# Fitting a helical minibinder to a GCN5 acetyltransferase

A surface that mixes glycine-rich loops, nonpolar patches and charged side chains poses a chemical problem: a binder must displace water while compensating the polar groups it covers. Here that surface belongs to a bacterial GCN5 N-acetyltransferase, and the binder is a 73-residue helical miniprotein. Nothing is measured at the bench; all structures and binding outcomes are computed predictions.

Target sequence: MQEIHISDQRKDVDDELVYQFLSGQSGWARRIPRETLLRGLDHSLCFTALKGDEQVGFCRVISDYATFAYLCDVFVVESCRGQGIAGSMLEAVMEHPDLQGLRRFVLTTSDAHALYNKYGFEPLARPQSFMEIHDPNIYKRADDE

Starting binder: GVREYYSEKELEDLFLDYLVETQHELSRKIEELERSGALRSDSSSQEQYERLREEHREKAYREFMAMLERRLQ

Predicted starting complex, target first:
Amino acid sequence: MQEIHISDQRKDVDDELVYQFLSGQSGWARRIPRETLLRGLDHSLCFTALKGDEQVGFCRVISDYATFAYLCDVFVVESCRGQGIAGSMLEAVMEHPDLQGLRRFVLTTSDAHALYNKYGFEPLARPQSFMEIHDPNIYKRADDE
Amino acid sequence: GVREYYSEKELEDLFLDYLVETQHELSRKIEELERSGALRSDSSSQEQYERLREEHREKAYREFMAMLERRLQ
Repeated sequence: MQEIHISDQRKDVDDELVYQFLSGQSGWARRIPRETLLRGLDHSLCFTALKGDEQVGFCRVISDYATFAYLCDVFVVESCRGQGIAGSMLEAVMEHPDLQGLRRFVLTTSDAHALYNKYGFEPLARPQSFMEIHDPNIYKRADDE
Repeated sequence: GVREYYSEKELEDLFLDYLVETQHELSRKIEELERSGALRSDSSSQEQYERLREEHREKAYREFMAMLERRLQ
């Protein structure tokens, strides 16, 4: 199998691959406008899994590189799943020199708690202290009716 | 089969990766149910979320094991 390597360089991100997956397949970012996504990528530390020159995985971290980080948008292309690629990206995230010494590193997950526990993530100790303004319909379009 | 070629730890680690890699399927199902009104998007749905998570985990495990069997054949 061709070797997988992880890049933290924005220029290595295949913007179209990421857009097609998140807007069409993700569930959490379904129908995100392309301009909105690209703006988010430009303000994130992006990680790509590369097989040769081909991107096969992605995730990104929103952070001030000093106090806080939020990991999101983890995916691997279907043909490459089950090969440990998500774990390789997470190792790169957790070892990244600009993401050390943070007071708080958060993520949300629907069902992957056991994987993230391996890297030190735990359920919120005080979930009642977490507040949000959530708009689940923010990307809904007029023609979706 | 598959257990002749993989240790239990290797299978567990790869399966956890597969769960993360297929989490979008669960997220899409939840989003569709919430949009249709079949599921409330708040704490009153906690038991339903738990059932959906377990169903996804069971489906993902079968898919993962079948995928590994095909790769060994």

Substitutions always refer to the binder, and each mutant builds on the best design so far.

## The glycine-rich loop and its flanks

The first mutant combines p.Glu21Thr and p.Arg53Asp. Binder Glu21 hydrogen-bonds to the backbone of target Gly82 and Ala86, while binder Arg53 rests against target Asp111. What the pair does is reduce predicted binding. Thr21 still touches target Val76 and Arg81 but loses those hydrogen bonds, plausibly because it is too short, and Asp53 only grazes the target.

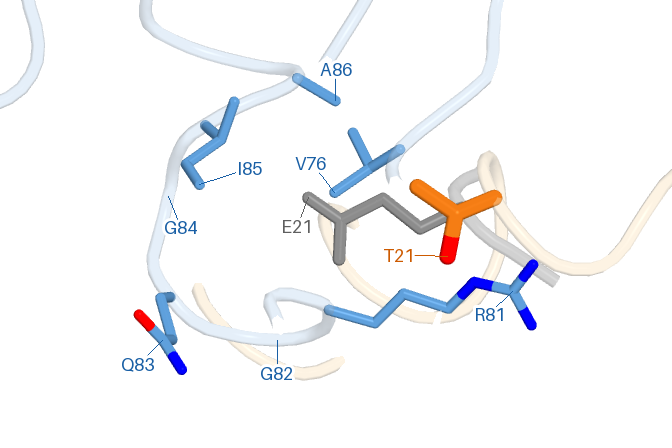
Binder p.Glu21Thr, old side chain gray and new orange, is shown with target Val76 and Arg81 through Ala86 in blue. Dashes in these pictures mark polar contacts in a single prediction; the text goes by what most predictions agree on, which may be fewer bonds.

Next come p.Leu16Asp and p.Arg28Tyr, both in the first helix. The leucine touches target Ala114 and Leu115, the arginine target Gln25 and Gly27. Relative to the starting design, this mutant is predicted to bind better, and both substitutions carry forward. Asp16 adds a salt bridge to target Lys118, and Tyr28 lies against target Arg30 and hydrogen-bonds to it. Either may suit its positively charged neighbor better.

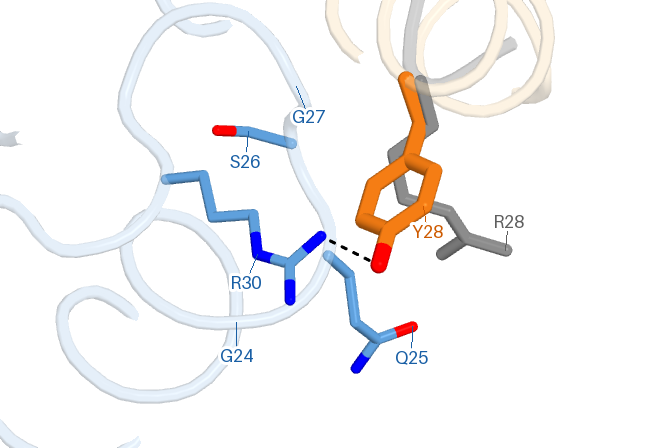
Binder p.Arg28Tyr is shown with target Gln25, Gly27 and Arg30.

In p.Asp17Ala, p.Glu21Asp and p.Arg57Ile, the original acids bond to backbone at target Gly82, Ala86 and Gly87, and the arginine pairs with target Asp111. This mutant underperforms the best design so far in predicted binding. Of those polar links, only the one to Gly82 survives. Backbone NH groups are good partners for carboxylates, so removing one acid and shortening another probably hurts.

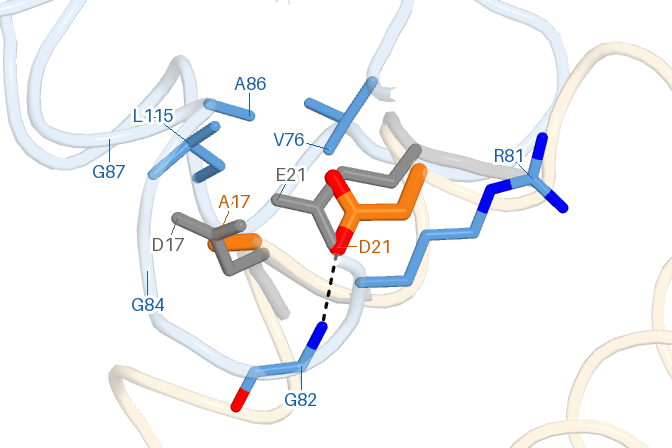
Binder p.Glu21Asp and p.Asp17Ala are shown with target Gly82, Ala86 and Gly87.

Now p.Asp16Glu lengthens the partner of target Lys118, and p.Ser27Asp replaces a serine touching target Trp28. Together they leave predicted binding about as it was, and neither is kept. Glu16 preserves the salt bridge, while Asp27 gains a hydrogen bond to target Ser110 that may merely repay the cost of shedding water.

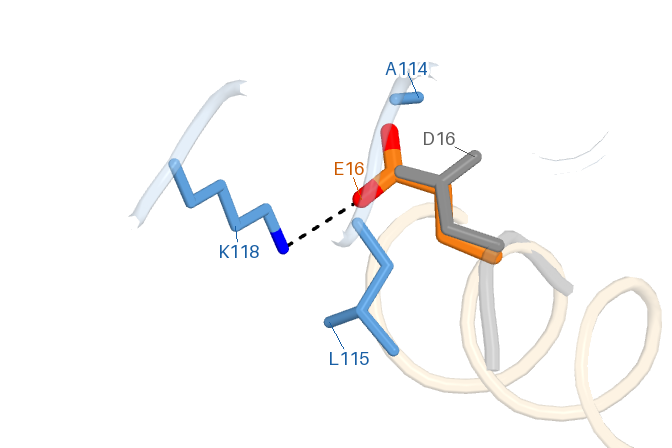
Binder p.Asp16Glu is shown with target Ala114, Leu115 and Lys118.

With p.Glu21Leu and p.Arg57Glu, we revisit the partners of the target's loop backbone and Asp111. Relative to the best design so far, predicted binding is far worse. Leu21 contacts target Phe75, Val76 and Arg81, but its side chain cannot hydrogen-bond, and Glu57 loses contact. Nonpolar packing seems a poor replacement for these polar links.

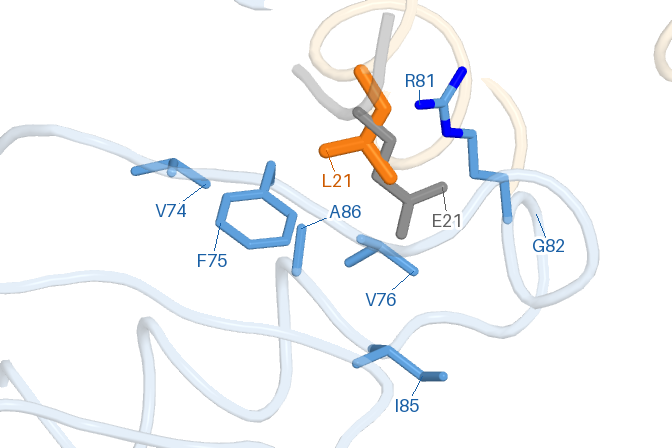
Binder p.Glu21Leu is shown with target Phe75, Val76 and Arg81.

On the second helix, p.Met67Leu and p.Leu68Lys replace residues that touch target Arg81 and graze target Gly82, respectively. This mutant roughly matches the best design so far in modelled binding and is set aside. Leu67 loosens its contact while Lys68 bonds to the Gly82 backbone; the effects may cancel, or both be small.

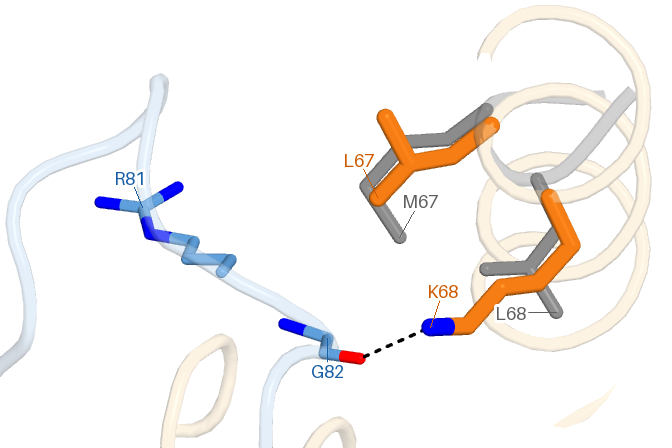
Binder p.Met67Leu and p.Leu68Lys are shown with target Arg81 and Gly82.

The substitutions p.Asp13Tyr, p.Asp17Pro and p.Glu32Gln remove acids that engage the target at Lys118, the Ala86 and Gly87 backbone, and Arg30, respectively. What they do is reduce predicted binding. Both salt bridges and the backbone bonds disappear, although Pro17 touches target Gly84 and Leu115. Any of these losses could matter, and proline may also strain the helix.

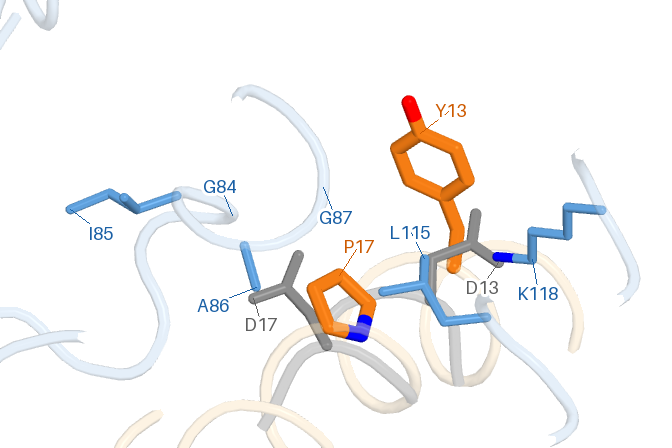
Binder p.Asp17Pro and p.Asp13Tyr are shown with target Gly84, Gly87 and Lys118.

## The charged edges

Consider p.Arg35Glu, p.Ser41Tyr and p.Leu68Met. The arginine sits near target Arg30, the loop serine has no stable partner, and the leucine grazes target Gly82. Relative to the best design so far, this mutant is predicted to bind better, and all three carry forward. Glu35 turns likely repulsion into salt bridges with target Arg30 and Arg31. Tyr41 rests on target Glu132 and His134, hydrogen-bonding to the former. Met68 still hardly makes contact, so the other two look more influential, though none is tested alone.

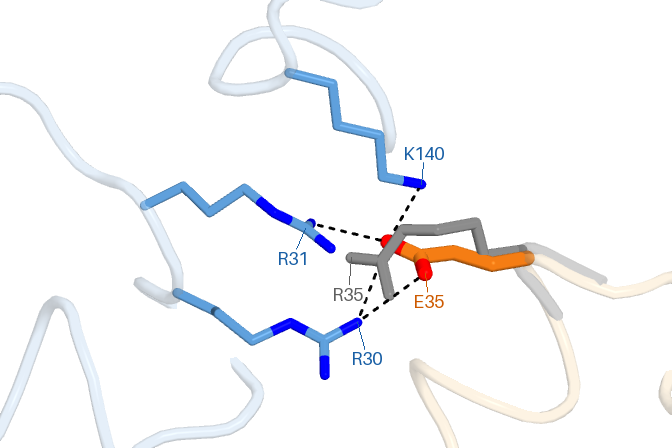
Binder p.Arg35Glu is shown with target Arg30, Arg31 and Lys140.

Next are p.Asp16Leu, p.Arg57Lys and p.Arg71Leu. Binder Asp16 pairs with target Lys118, binder Arg57 now only brushes target Asp111, and binder Arg71 bonds to the backbone of target Ser79 and Arg81. This mutant falls short of the best design so far in predicted binding. Leu16 loses the salt bridge, Lys57 stays marginal, and Leu71 disengages. The lost polar contacts probably account for the decline.

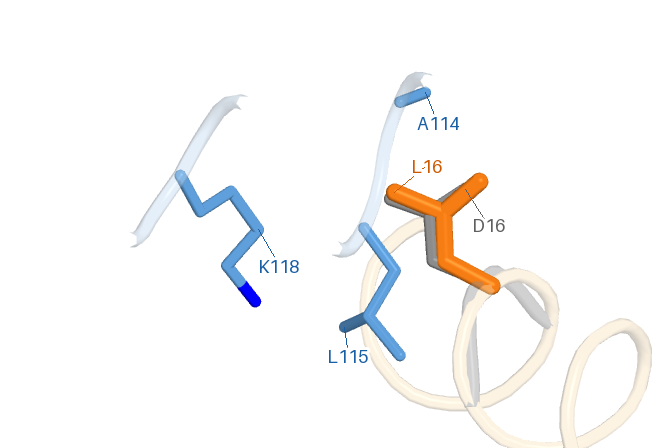
Binder p.Asp16Leu is shown with target Ala114, Leu115 and Lys118.

In p.Asp16Ala, p.Glu47Pro and p.Met67Leu, the aspartate pairs with target Lys118, the glutamate has no lasting contact, and the methionine touches target Arg81. Their net effect is to leave predicted binding essentially unchanged, and none is kept. Ala16 still touches target Ala114 and Leu115, Pro47 remains unengaged, and Leu67 makes faint contact. The salt bridge from position 16 thus appears dispensable, which casts suspicion on losing binder Arg71 in the previous mutant.

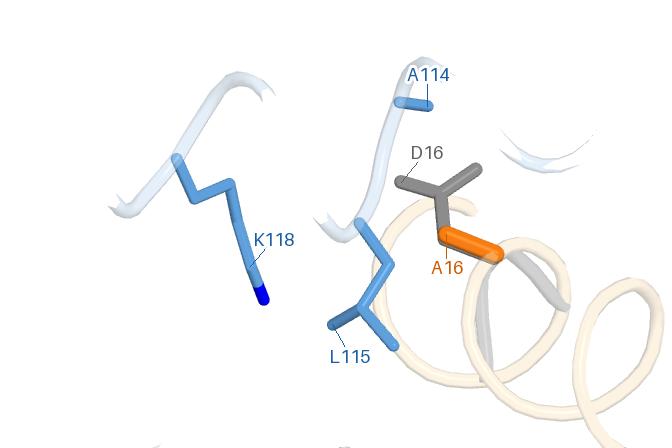
Binder p.Asp16Ala is shown with target Ala114, Leu115 and Lys118.

Another mutant pairs p.Ile30Tyr, at a residue skimming target Ser110, with p.Met67Leu beside target Arg81. Relative to the best design so far, it is expected to bind about the same and is not retained. Tyr30 settles against Ser110, but binder Tyr49 and Arg53 lose hydrogen bonds to that serine, perhaps offsetting the gain.

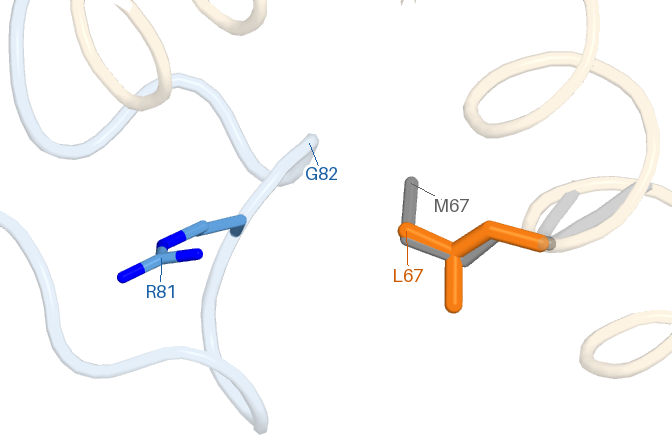
Binder p.Met67Leu is shown with target Arg81 and Gly82.

## The middle of the first helix

Now take p.Asp17Arg, p.Ile30Met and p.Met67Leu. The aspartate bonds to the backbone of target Gly87, while the others adjoin target Ser110 and Arg81. What this combination does is weaken predicted binding. Arg17 trades the backbone bond for a salt bridge with target Glu91, Met30 stays marginal, and Leu67 touches target Gly82. Since other mutants tolerate Leu67, position 17 is the likeliest cause.

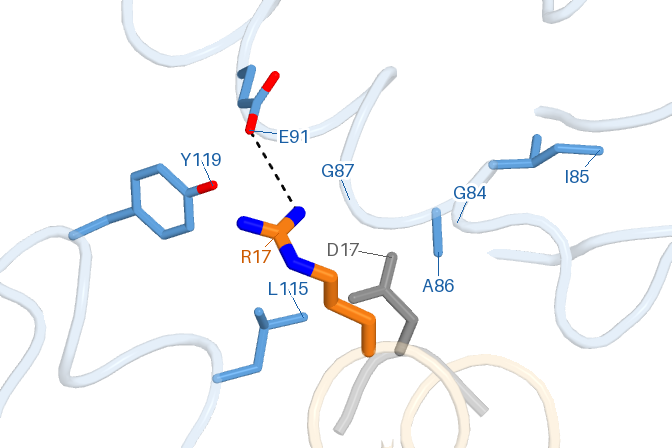
Binder p.Asp17Arg is shown with target Gly84, Gly87 and Glu91.

The pair p.Val20Ile and p.Glu21Gln alters a valine nestled among target Val74, Ala86, Ala112, Leu115 and Tyr116, and a glutamate bonded to the backbone of target Gly82, Ile85 and Ala86; p.Arg57Glu, near target Asp111, accompanies them. Relative to the best design so far, predicted binding is far worse. Ile20 keeps most contacts and Glu57 has none. Gln21 loses all those backbone bonds despite its similar size, suggesting that charge matters as well as reach.

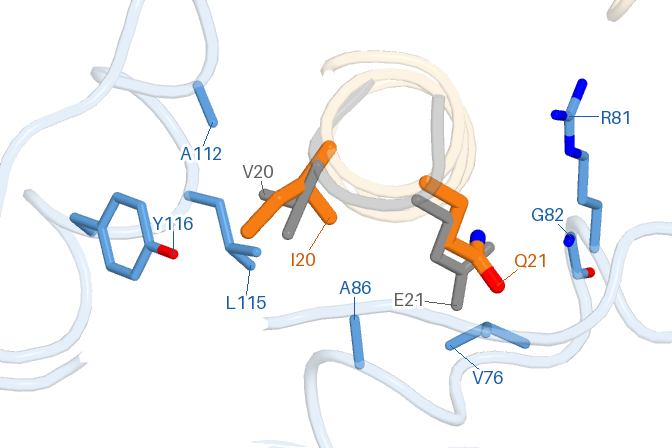
Binder p.Glu21Gln and p.Val20Ile are shown with target Gly82, Ala86, Leu115 and Tyr116.

## Around target Gly27 and Arg30

In p.Tyr28Arg, p.Glu31Asp and p.Tyr41Ala, the first tyrosine covers target Gln25, Gly27 and Arg30, the glutamate touches target Gly27, and the second tyrosine meets target Glu132 and His134. This mutant underperforms the best design so far in modelled binding. Asp31 gains a salt bridge to target Arg30, apparently too little to replace the contacts of both rings.

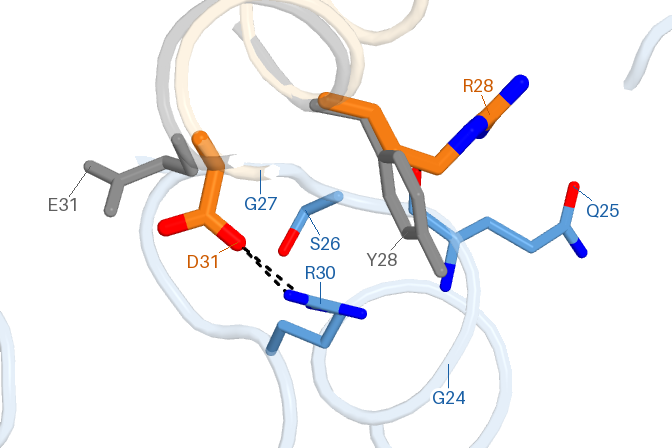
Binder p.Tyr28Arg and p.Glu31Asp are shown with target Gln25, Gly27 and Arg30.

The substitutions p.Asp16Ala, p.Thr22Asp and p.Tyr28Glu change residues that pair with target Lys118, brush target Arg81 and lie against target Arg30, respectively. What they do is sharply reduce predicted binding. Glu28 forms a salt bridge with Arg30 but lacks the ring's packing, Asp22 finds no partner, and binder Gln23 loses backbone bonds to target Ser110 and Asp111. Ala16 is tolerated elsewhere, so the new acids are the likelier causes.

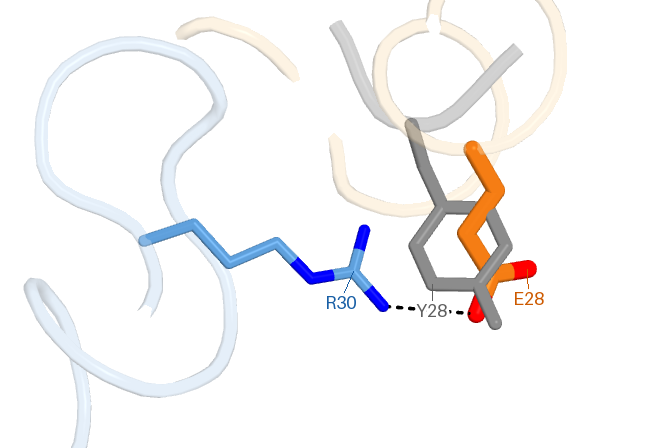
Binder p.Tyr28Glu is shown with target Arg30, the old binder superimposed on the new pose.

With p.Val20Pro and p.Tyr28Phe, the changes fall on the valine in the target's nonpolar patch and the tyrosine bonded to target Arg30. Relative to the best design so far, this mutant is predicted to bind worse. Pro20 retains only target Ala112 and Leu115, while Phe28 keeps its packing without the hydrogen bond. Poorer filling, helix strain and the missing hydroxyl could each contribute.

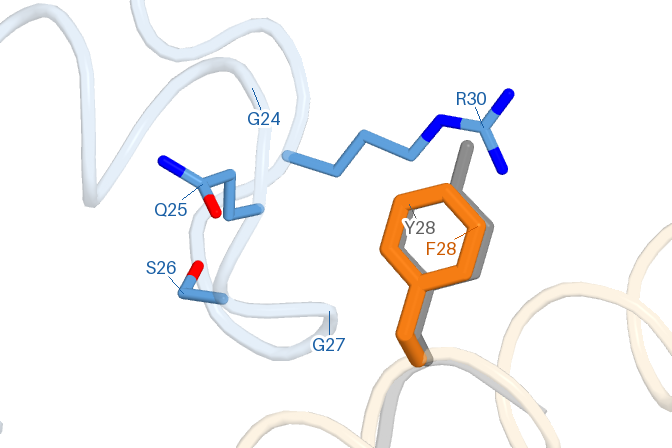
Binder p.Tyr28Phe is shown with target Gln25, Gly27 and Arg30.

## The whole interface

The best design overall carries p.Leu16Asp, p.Arg28Tyr, p.Arg35Glu, p.Ser41Tyr and p.Leu68Met. It is predicted to bind far better than the start, with a confidently modelled interface.

Final binder: GVREYYSEKELEDLFDDYLVETQHELSYKIEELEESGALRYDSSSQEQYERLREEHREKAYREFMAMMERRLQ

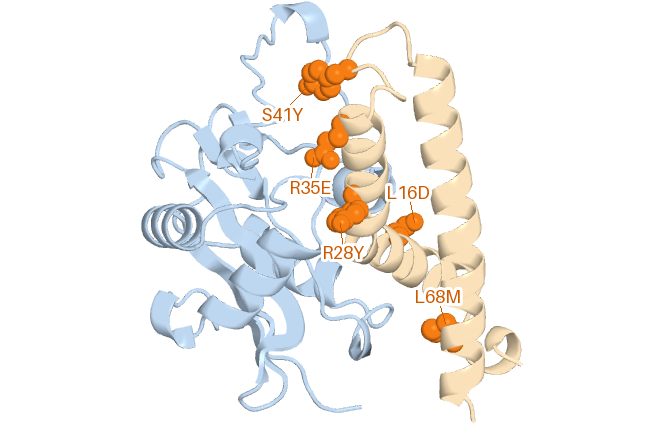
The final complex shows the target in pale blue and the binder in pale orange, with side chains that differ from the start as orange spheres.

The predictions favor a binder whose Asp17 and Glu21 offer carboxylates to the target backbone from Gly82 to Gly87, with binder Val20 filling the adjacent nonpolar patch. Around that center, they favor tyrosines at binder positions 28 and 41, an acid at 35 facing target Arg30 and Arg31, and an arginine at 71 reaching the target backbone. Binder positions 16, 67 and 68 appear more permissive.

They disfavor shortening or neutralizing binder Glu21, removing the acid at 17, placing proline in the middle of the first helix, and trading aromatic packing for a salt bridge. Because every mutant combines substitutions, each of these preferences remains an inference.